The binder covered a stretch of target surface where an exposed helix face ran into a short loop and a strand. Glycines and nonpolar side chains lay in the middle, with charged residues toward the edges. The target was a YCII-related domain-containing protein from a Chloroflexota bacterium, and the binder was a 63-residue minibinder.

Target sequence: MAKFLFLMLGLPGQPNAGDEQTQAYNRAWGEYMGSLAERGALESGTPLEPVAKAVSSGSVSDAKLGTPDIYGYMVVNAASLADATAIAREAPHIALGGSTIVRPCIELRR

Starting binder sequence: MSYISRETARLLIRIFARIIRRKYGLRGRPLDKEEFLSFVKKNFPFYYDRVSEYYEDFKDASR

Predicted structure:
């Protein structure tokens, strides 16, 4: 098993209206997270606020995160990048036009 | 989010308990409330307030 960073991007048509749509979306995330937990795949994750700063030596400025913007992250355990991308395709935001960048974490051998 | 339903909170408590037990090899043992909530706050902070609110109602799901 290895760890993978999921950067969850943009949600054209996000469920941000009404209580029922929000509750259905949250329930779908619960079910998705449940399936990952059964497989030992889910490590951590949270949605992110839309504000960001870029920091370098000598400057701090507001960051533009691109289009689409990053709105959340997860850390997922999977046997391979292929397995991780299959897991990423299952997430509720994908069907709504969102996307995910899946990137392997560098890990030292234990 | 404040919009997470009671039923979804029950599901989340079961999910997080399973993650903790798998990570720490704690098969079939009761989870300490403080350790459970600390784990959720650290690793899944978005859900912490709602899970904390419903923990006592659904701690059987954390088994």
């Amino acid at each position: 098993m290895a760890k993978f960073l999921f950067l969850m991007l943009g949600l054209p048509g996000q469920p941000n209206a009404g209580d029922e749509q929000t509750q259905a979306y949250n329930r779908a995330w619960g079910e998705y997270m449940g399936s990952l937990a059964e497989r030992g795949a889910l490590e951590s994750g949270t949605p992110l606020e839309p504000v960001a700063k870029a920091v370098s030596s000598g400057s701090v400025s507001d960051a533009k995160l691109g289009t689409p913007d990053i709105y959340g992250y997860m850390v997922v355990n999977a046997a391979s990048l292929a397995d991780a991308t299959a897991i990423a395709r299952e997430a509720p935001h994908i069907a709504l036009g969102g996307s995910t960048i899946v990137r392997p974490c560098i890990e030292l051998r234990r | 989010m404040s919009y997470i339903s009671r039923e979804t909170a029950r599901l989340l408590i079961r999910i997080f308990a399973r993650i903790i037990r798998r990570k720490y090899g704690l098969r079939g043992r009761p989870l300490d409330k403080e350790e459970f909530l600390s784990f959720v706050k650290k690793n899944f902070p978005f859900y912490y307030d709602r899970v904390s609110e419903y923990y006592e109602d659904f701690k059987d799901a954390s088994r």

All structures and outcomes described here were computed, and none was measured in an experiment.

At the start, the binder's first helix lay along the target from G30 to E43, while binder residues 43 to 47 met the target's strand and nearby M33. Each candidate was made by mutating the incumbent, the best design up to that point, and was compared with it.

## Candidate 1: S5->D

The S5->D candidate came out ahead in the prediction and became the incumbent. Serine, in the binder's N-terminal loop, had made no lasting contact, whereas aspartate formed a salt bridge with target R27. The backbone of binder S2 also gained a hydrogen bond to target Q23. Pairing opposite charges plausibly helped settle this end of the binder.

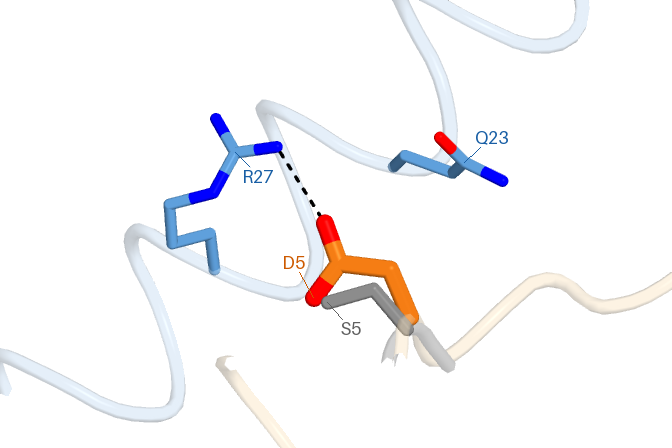
S5->D near target Q23 and R27, with the old side chain gray, the new one orange and target residues blue. Each close-up shows one of several predicted models, with close polar atoms joined by dashes; some don't hold up in repeat predictions, and the text doesn't count them.

## Candidate 2: P45->H

With P45->H, predicted affinity was lower. Proline, at the start of the binder's third helix, had rested against target T46, but histidine only grazed G45 and T46. Proline's compact ring restricts the backbone, so the mutation may have cost both fit and rigidity.

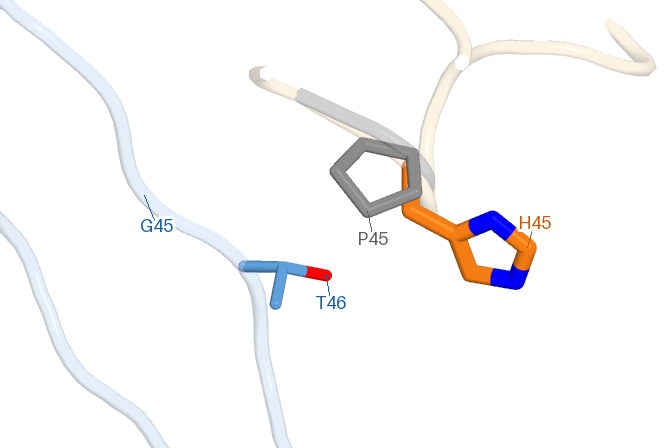
P45->H beside target G45 and T46.

## Candidate 3: F44->Q

F44->Q scored far below the incumbent. From a binder loop, phenylalanine had touched target M33, L42, E43 and S44, spanning helix and strand. With glutamine, the binder could not be placed reliably. A flexible, polar side chain was probably a poor substitute for a broad ring against methionine and leucine.

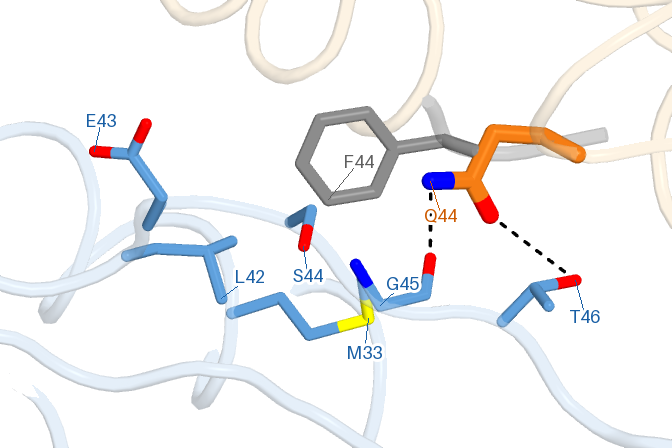
F44->Q with target M33 and residues L42 through T46.

## Candidate 4: I4->F

Predicted affinity was essentially unchanged by I4->F, and the mutation was not kept. Both side chains lay against target N26 from the binder's N-terminal loop. Binder M1 picked up a contact with target A17, but neither this nor the larger ring brought an evident benefit.

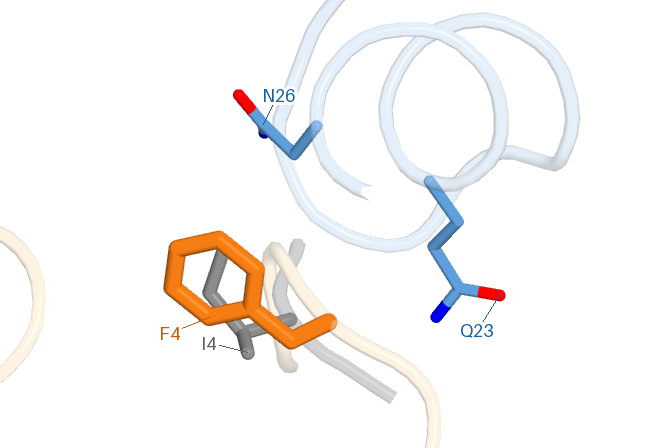
I4->F near target Q23 and N26.

## Candidate 5: T8->Y

The T8->Y candidate was predicted to bind more weakly. Threonine, in the first helix, had only brushed target N26 and R27. Tyrosine leaned on N26 and hydrogen-bonded to its backbone, and binder I15 gained contact with target G30. However, binder S2, I4 and L11 lost contacts with target Q23, N26 and E31, respectively. The bulky ring seemed to make its own contacts at its neighbors' expense.

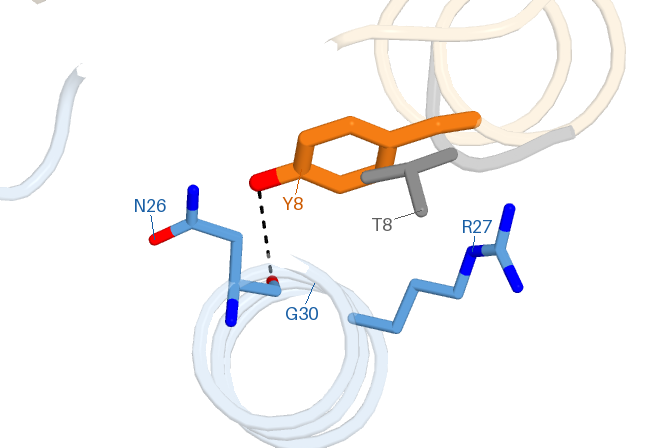
T8->Y with target N26, R27 and G30.

## Candidate 6: P45->I

P45->I came out far behind in the prediction. Where proline had sat against target T46, isoleucine left the binder without a dependable modelled position. Since both histidine and this nonpolar residue fell short, proline's shape and backbone constraint probably mattered more than hydrophobicity alone.

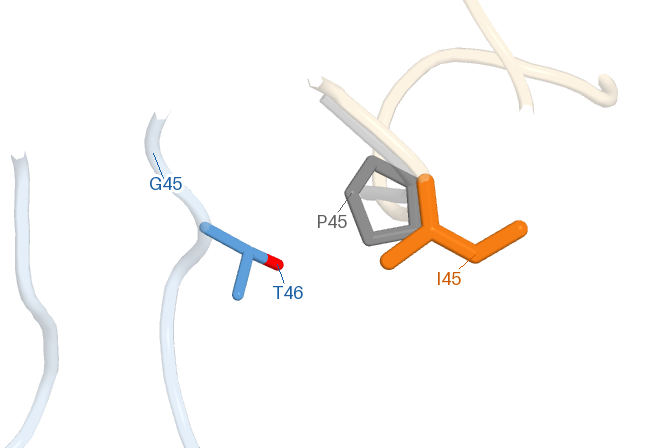
P45->I beside target G45 and T46.

## Candidate 7: I15->A

Predicted affinity rose with I15->A, which was carried forward. Isoleucine, midway along the first helix, had pressed against target M33 and G34, while alanine only skimmed these and A37. Binder E7 and T8 now met target R27, with T8 forming a hydrogen bond, although the salt bridge from binder K23 to target E43 was lost. A smaller side chain opposite a glycine may have let the two helices settle together more comfortably.

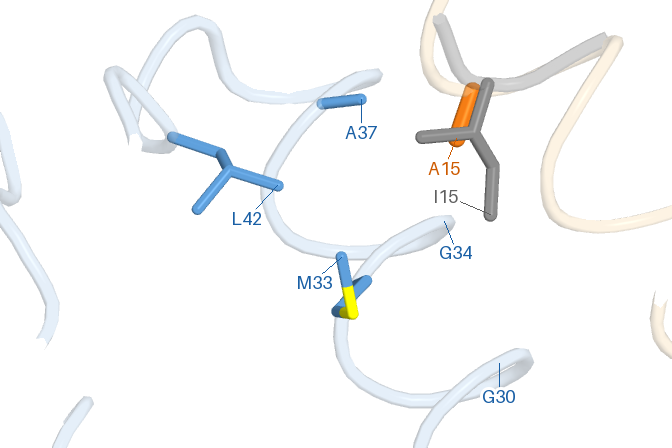
I15->A facing target G30, M33, G34, A37 and L42.

## Candidate 8: I19->V

I19->V scored above the incumbent and replaced it. One turn further along the same helix, isoleucine had touched target A37 and L42, and valine touched L42 and E43. Binder F16 gained contact with L42 and the K23 salt bridge to target E43 returned, while binder L12 and F44 lost contact with target M33. Removing one carbon apparently eased the fit while keeping a nonpolar partner for L42.

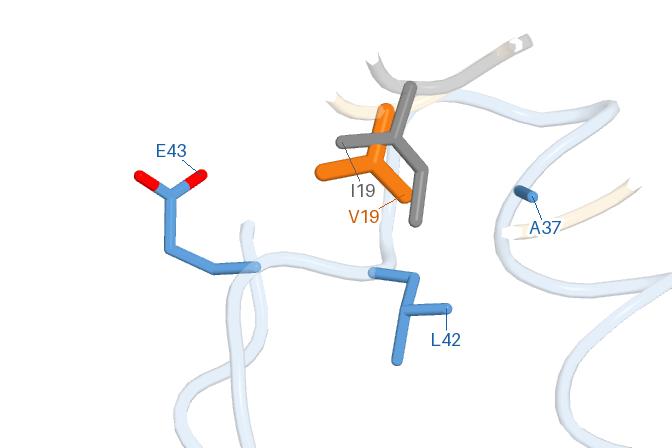
I19->V with target A37, L42 and E43.

## Candidate 9: Y3->G

The Y3->G candidate came out about level in the prediction, so tyrosine stayed. In the N-terminal loop, it had hydrogen-bonded to target D19 and lain against D19, T22 and Q23. Glycine retained only the backbone hydrogen bond to target N26. Despite its many contacts, the side chain appeared to contribute little overall.

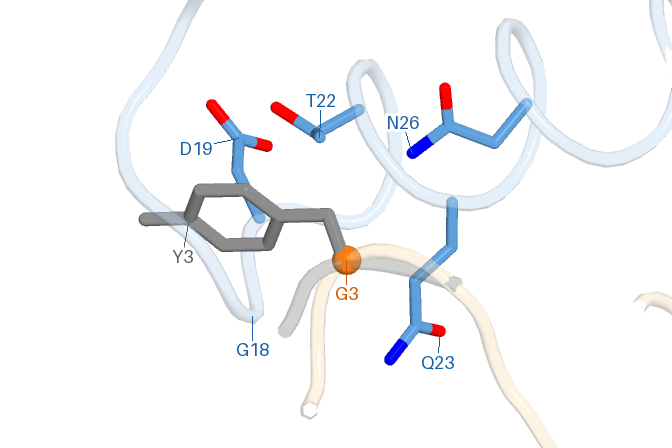
Y3->G near target G18, D19, T22, Q23 and N26.

## Candidate 10: R18->I/S52->A/S62->I/R63->Q

The combination R18->I/S52->A/S62->I/R63->Q was predicted to bind more tightly, and all four mutations entered the incumbent. In the first helix, isoleucine kept arginine's contacts with target A37 and E38 but gave up the salt bridge to E38. Binder F44 also regained contact with target M33. Positions 52 and 62 in the third helix, and 63 at the terminus, had no persistent target contact before or after. Nonpolar contact with A37 may have helped, but no single mutation could be credited.

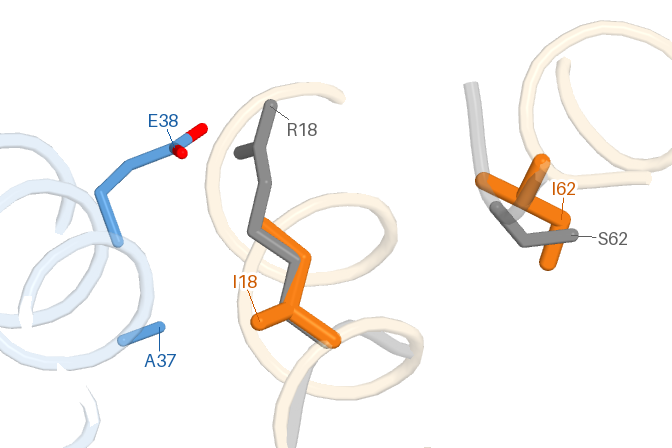
R18->I and S62->I, with target A37 and E38.

## Candidate 11: F44->L

F44->L lowered predicted affinity sharply. Phenylalanine had fitted against target M33 and L42 through S44, whereas leucine made only glancing contact with M33, S44 and G45. Binder F16 lost target L42, and binder N43 lost both its contact with target S44 and its backbone hydrogen bond to G45. Together with the glutamine result, this suggested that the site needed the ring's size and flat shape, which may also have supported neighboring contacts.

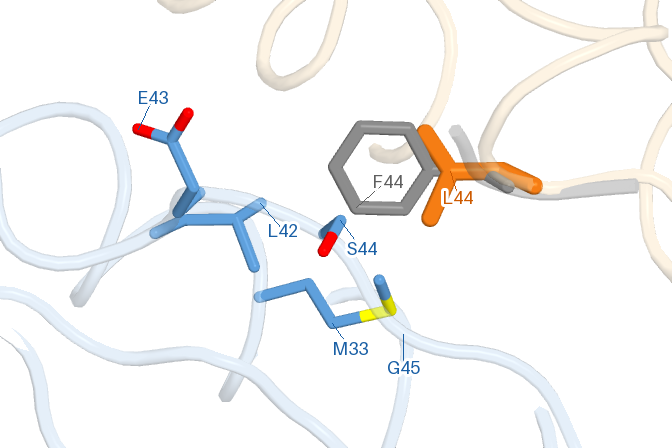
F44->L with target M33 and residues L42 through G45.

## Candidate 12: Y3->F

Y3->F scored about the same as the incumbent and was set aside. Phenylalanine still lay against target D19 and T22, but the hydroxyl's hydrogen bond to D19 and the backbone bond to N26 were gone. As with glycine, this loop position seemed tolerant of lost contacts.

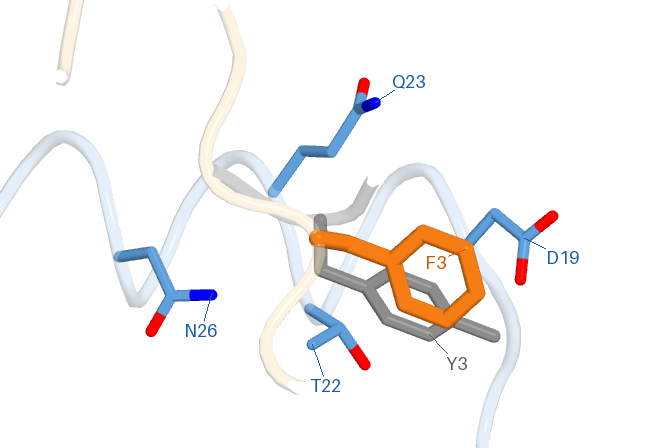
Y3->F near target D19, T22, Q23 and N26.

## Candidate 13: Y3->L/I4->E/L11->G/R22->Q

Predicted affinity was much lower for Y3->L/I4->E/L11->G/R22->Q, and no reliable bound arrangement emerged. Binder Y3 had contacted target D19, T22 and N26, and I4 had touched N26. In the first helix, L11 had covered target G30, while R22 had hydrogen-bonded to the backbone of target L42 and formed a salt bridge with E43. Glycine removes a side chain and tends to destabilize helices, and glutamine lacks arginine's charge. Either could have mattered, but the four effects were not separated.

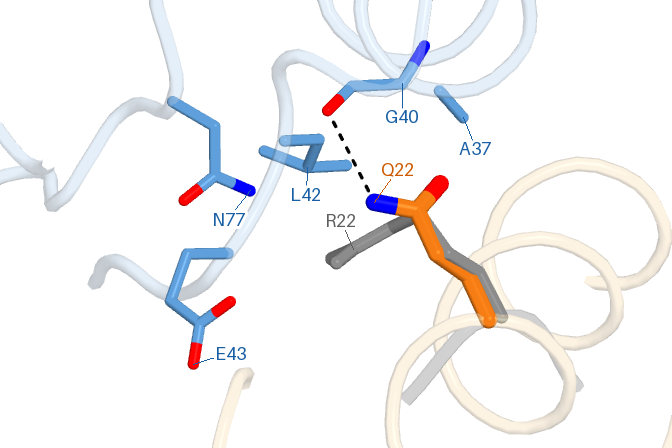
R22->Q with target A37, G40, L42, E43 and N77.

## Candidate 14: M1->S

M1->S made no appreciable difference to predicted affinity and was not retained. Neither methionine nor serine held a contact with the target, as might be expected at a loose chain end.

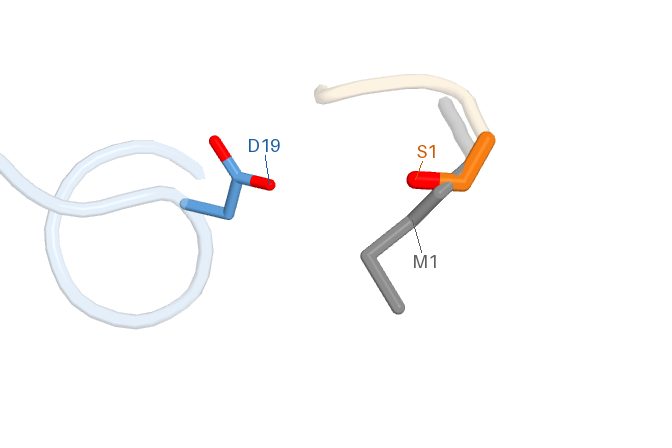
M1->S shown with target D19.

## Candidate 15: D5->S

The reversion D5->S came out roughly even in the prediction, and aspartate remained. Serine gave up the salt bridge with target R27 and only brushed Q23. Binder Y3 lost its hydrogen bond to target D19, E7 its contact with R27, and T8 its hydrogen bond to R27. These losses did not explain the tie. Aspartate's earlier advantage may have depended on the surrounding sequence, which had since changed.

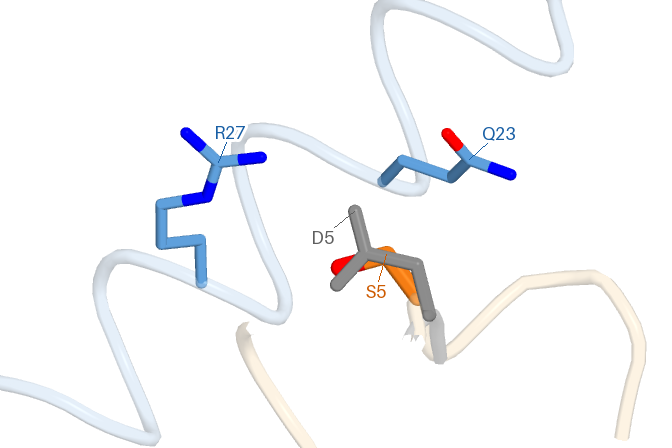
D5->S near target Q23 and R27.

## Candidate 16: V19->F

With V19->F, the binder was predicted to bind more weakly. Valine had touched target L42, and phenylalanine reached both L42 and E43. Far away, however, binder Y3 lost its contacts with target D19, and I4 lost N26. The ring may have shifted the first helix, consistent with valine also having been favored over the larger isoleucine.

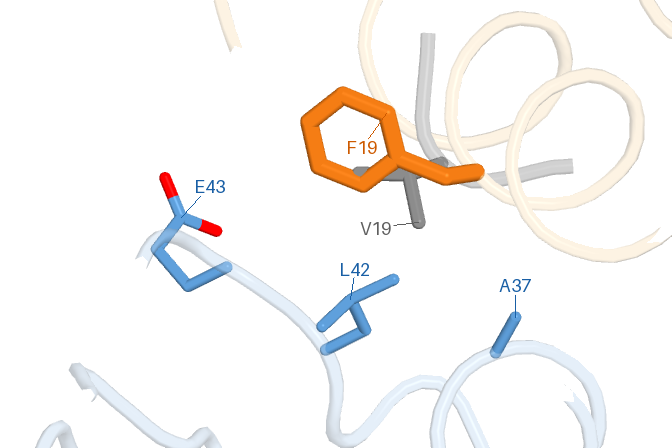
V19->F with target A37, L42 and E43.

## Candidate 17: R14->H

R14->H left predicted affinity about where it was, so the incumbent stood. In the first helix, arginine's salt bridge with target E38 gave way to a hydrogen bond from histidine. A polar partner seemed sufficient here, even without a full positive charge.

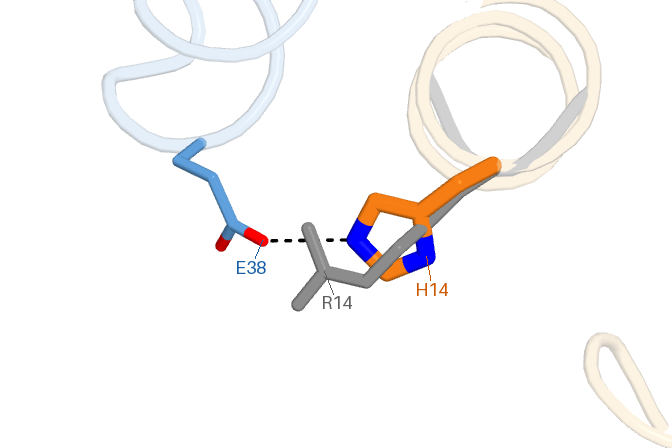
R14->H beside target E38.

## Candidate 18: A15->Y

A15->Y fell far behind in the prediction. Alanine had lightly touched target M33, G34 and A37, while tyrosine pressed against G34 and E38. Binder V19 gained contact with target A37, but Y3 lost its hydrogen bond to target D19 and T8 lost its hold on R27. Both larger residues tested here fared worse than alanine, suggesting little room between the helices.

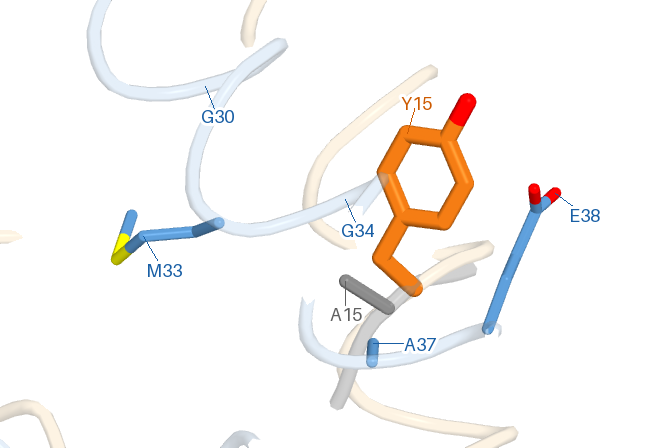
A15->Y facing target G30, M33, G34, A37 and E38.

## The final design

The best design overall was candidate 10, carrying S5->D/I15->A/R18->I/I19->V/S52->A/S62->I/R63->Q. Its predicted affinity was far higher than that of the starting binder, and its interface was modelled with confidence.

Final binder sequence: MSYIDRETARLLIRAFAIVIRRKYGLRGRPLDKEEFLSFVKKNFPFYYDRVAEYYEDFKDAIQ

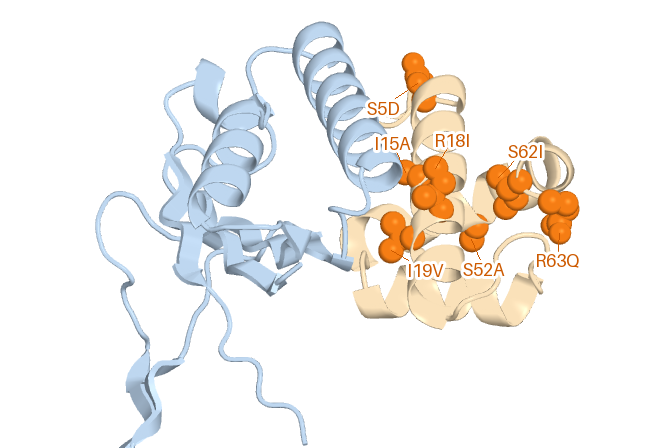
The final complex, with the target pale blue, the binder pale orange and side chains that differ from the start as orange spheres.

## What this target wanted

The predictions favored phenylalanine at binder position 44, against target M33 and L42 through S44, followed by proline at 45 against target T46. Every replacement tested at these positions scored lower. Along the first helix they favored small side chains: alanine at 15 opposite target G34, valine at 19 against target L42, and threonine over tyrosine at 8.

Binder L11, F16, I18, F46 and Y47 supplied further nonpolar contact, N43 hydrogen-bonded to the target strand's backbone, and R22 and K23 paired with target E43, though none of these was tested alone. At the edges, aspartate at binder position 5 suited target R27 but was dispensable later, and either arginine or histidine at 14 suited target E38. Positions 1, 3 and 4 tolerated the single mutations tried.

Above all, the predictions argued against replacing binder F44 or P45, and against aromatic bulk at positions 8, 15 and 19, where new local contacts came with losses elsewhere on the interface.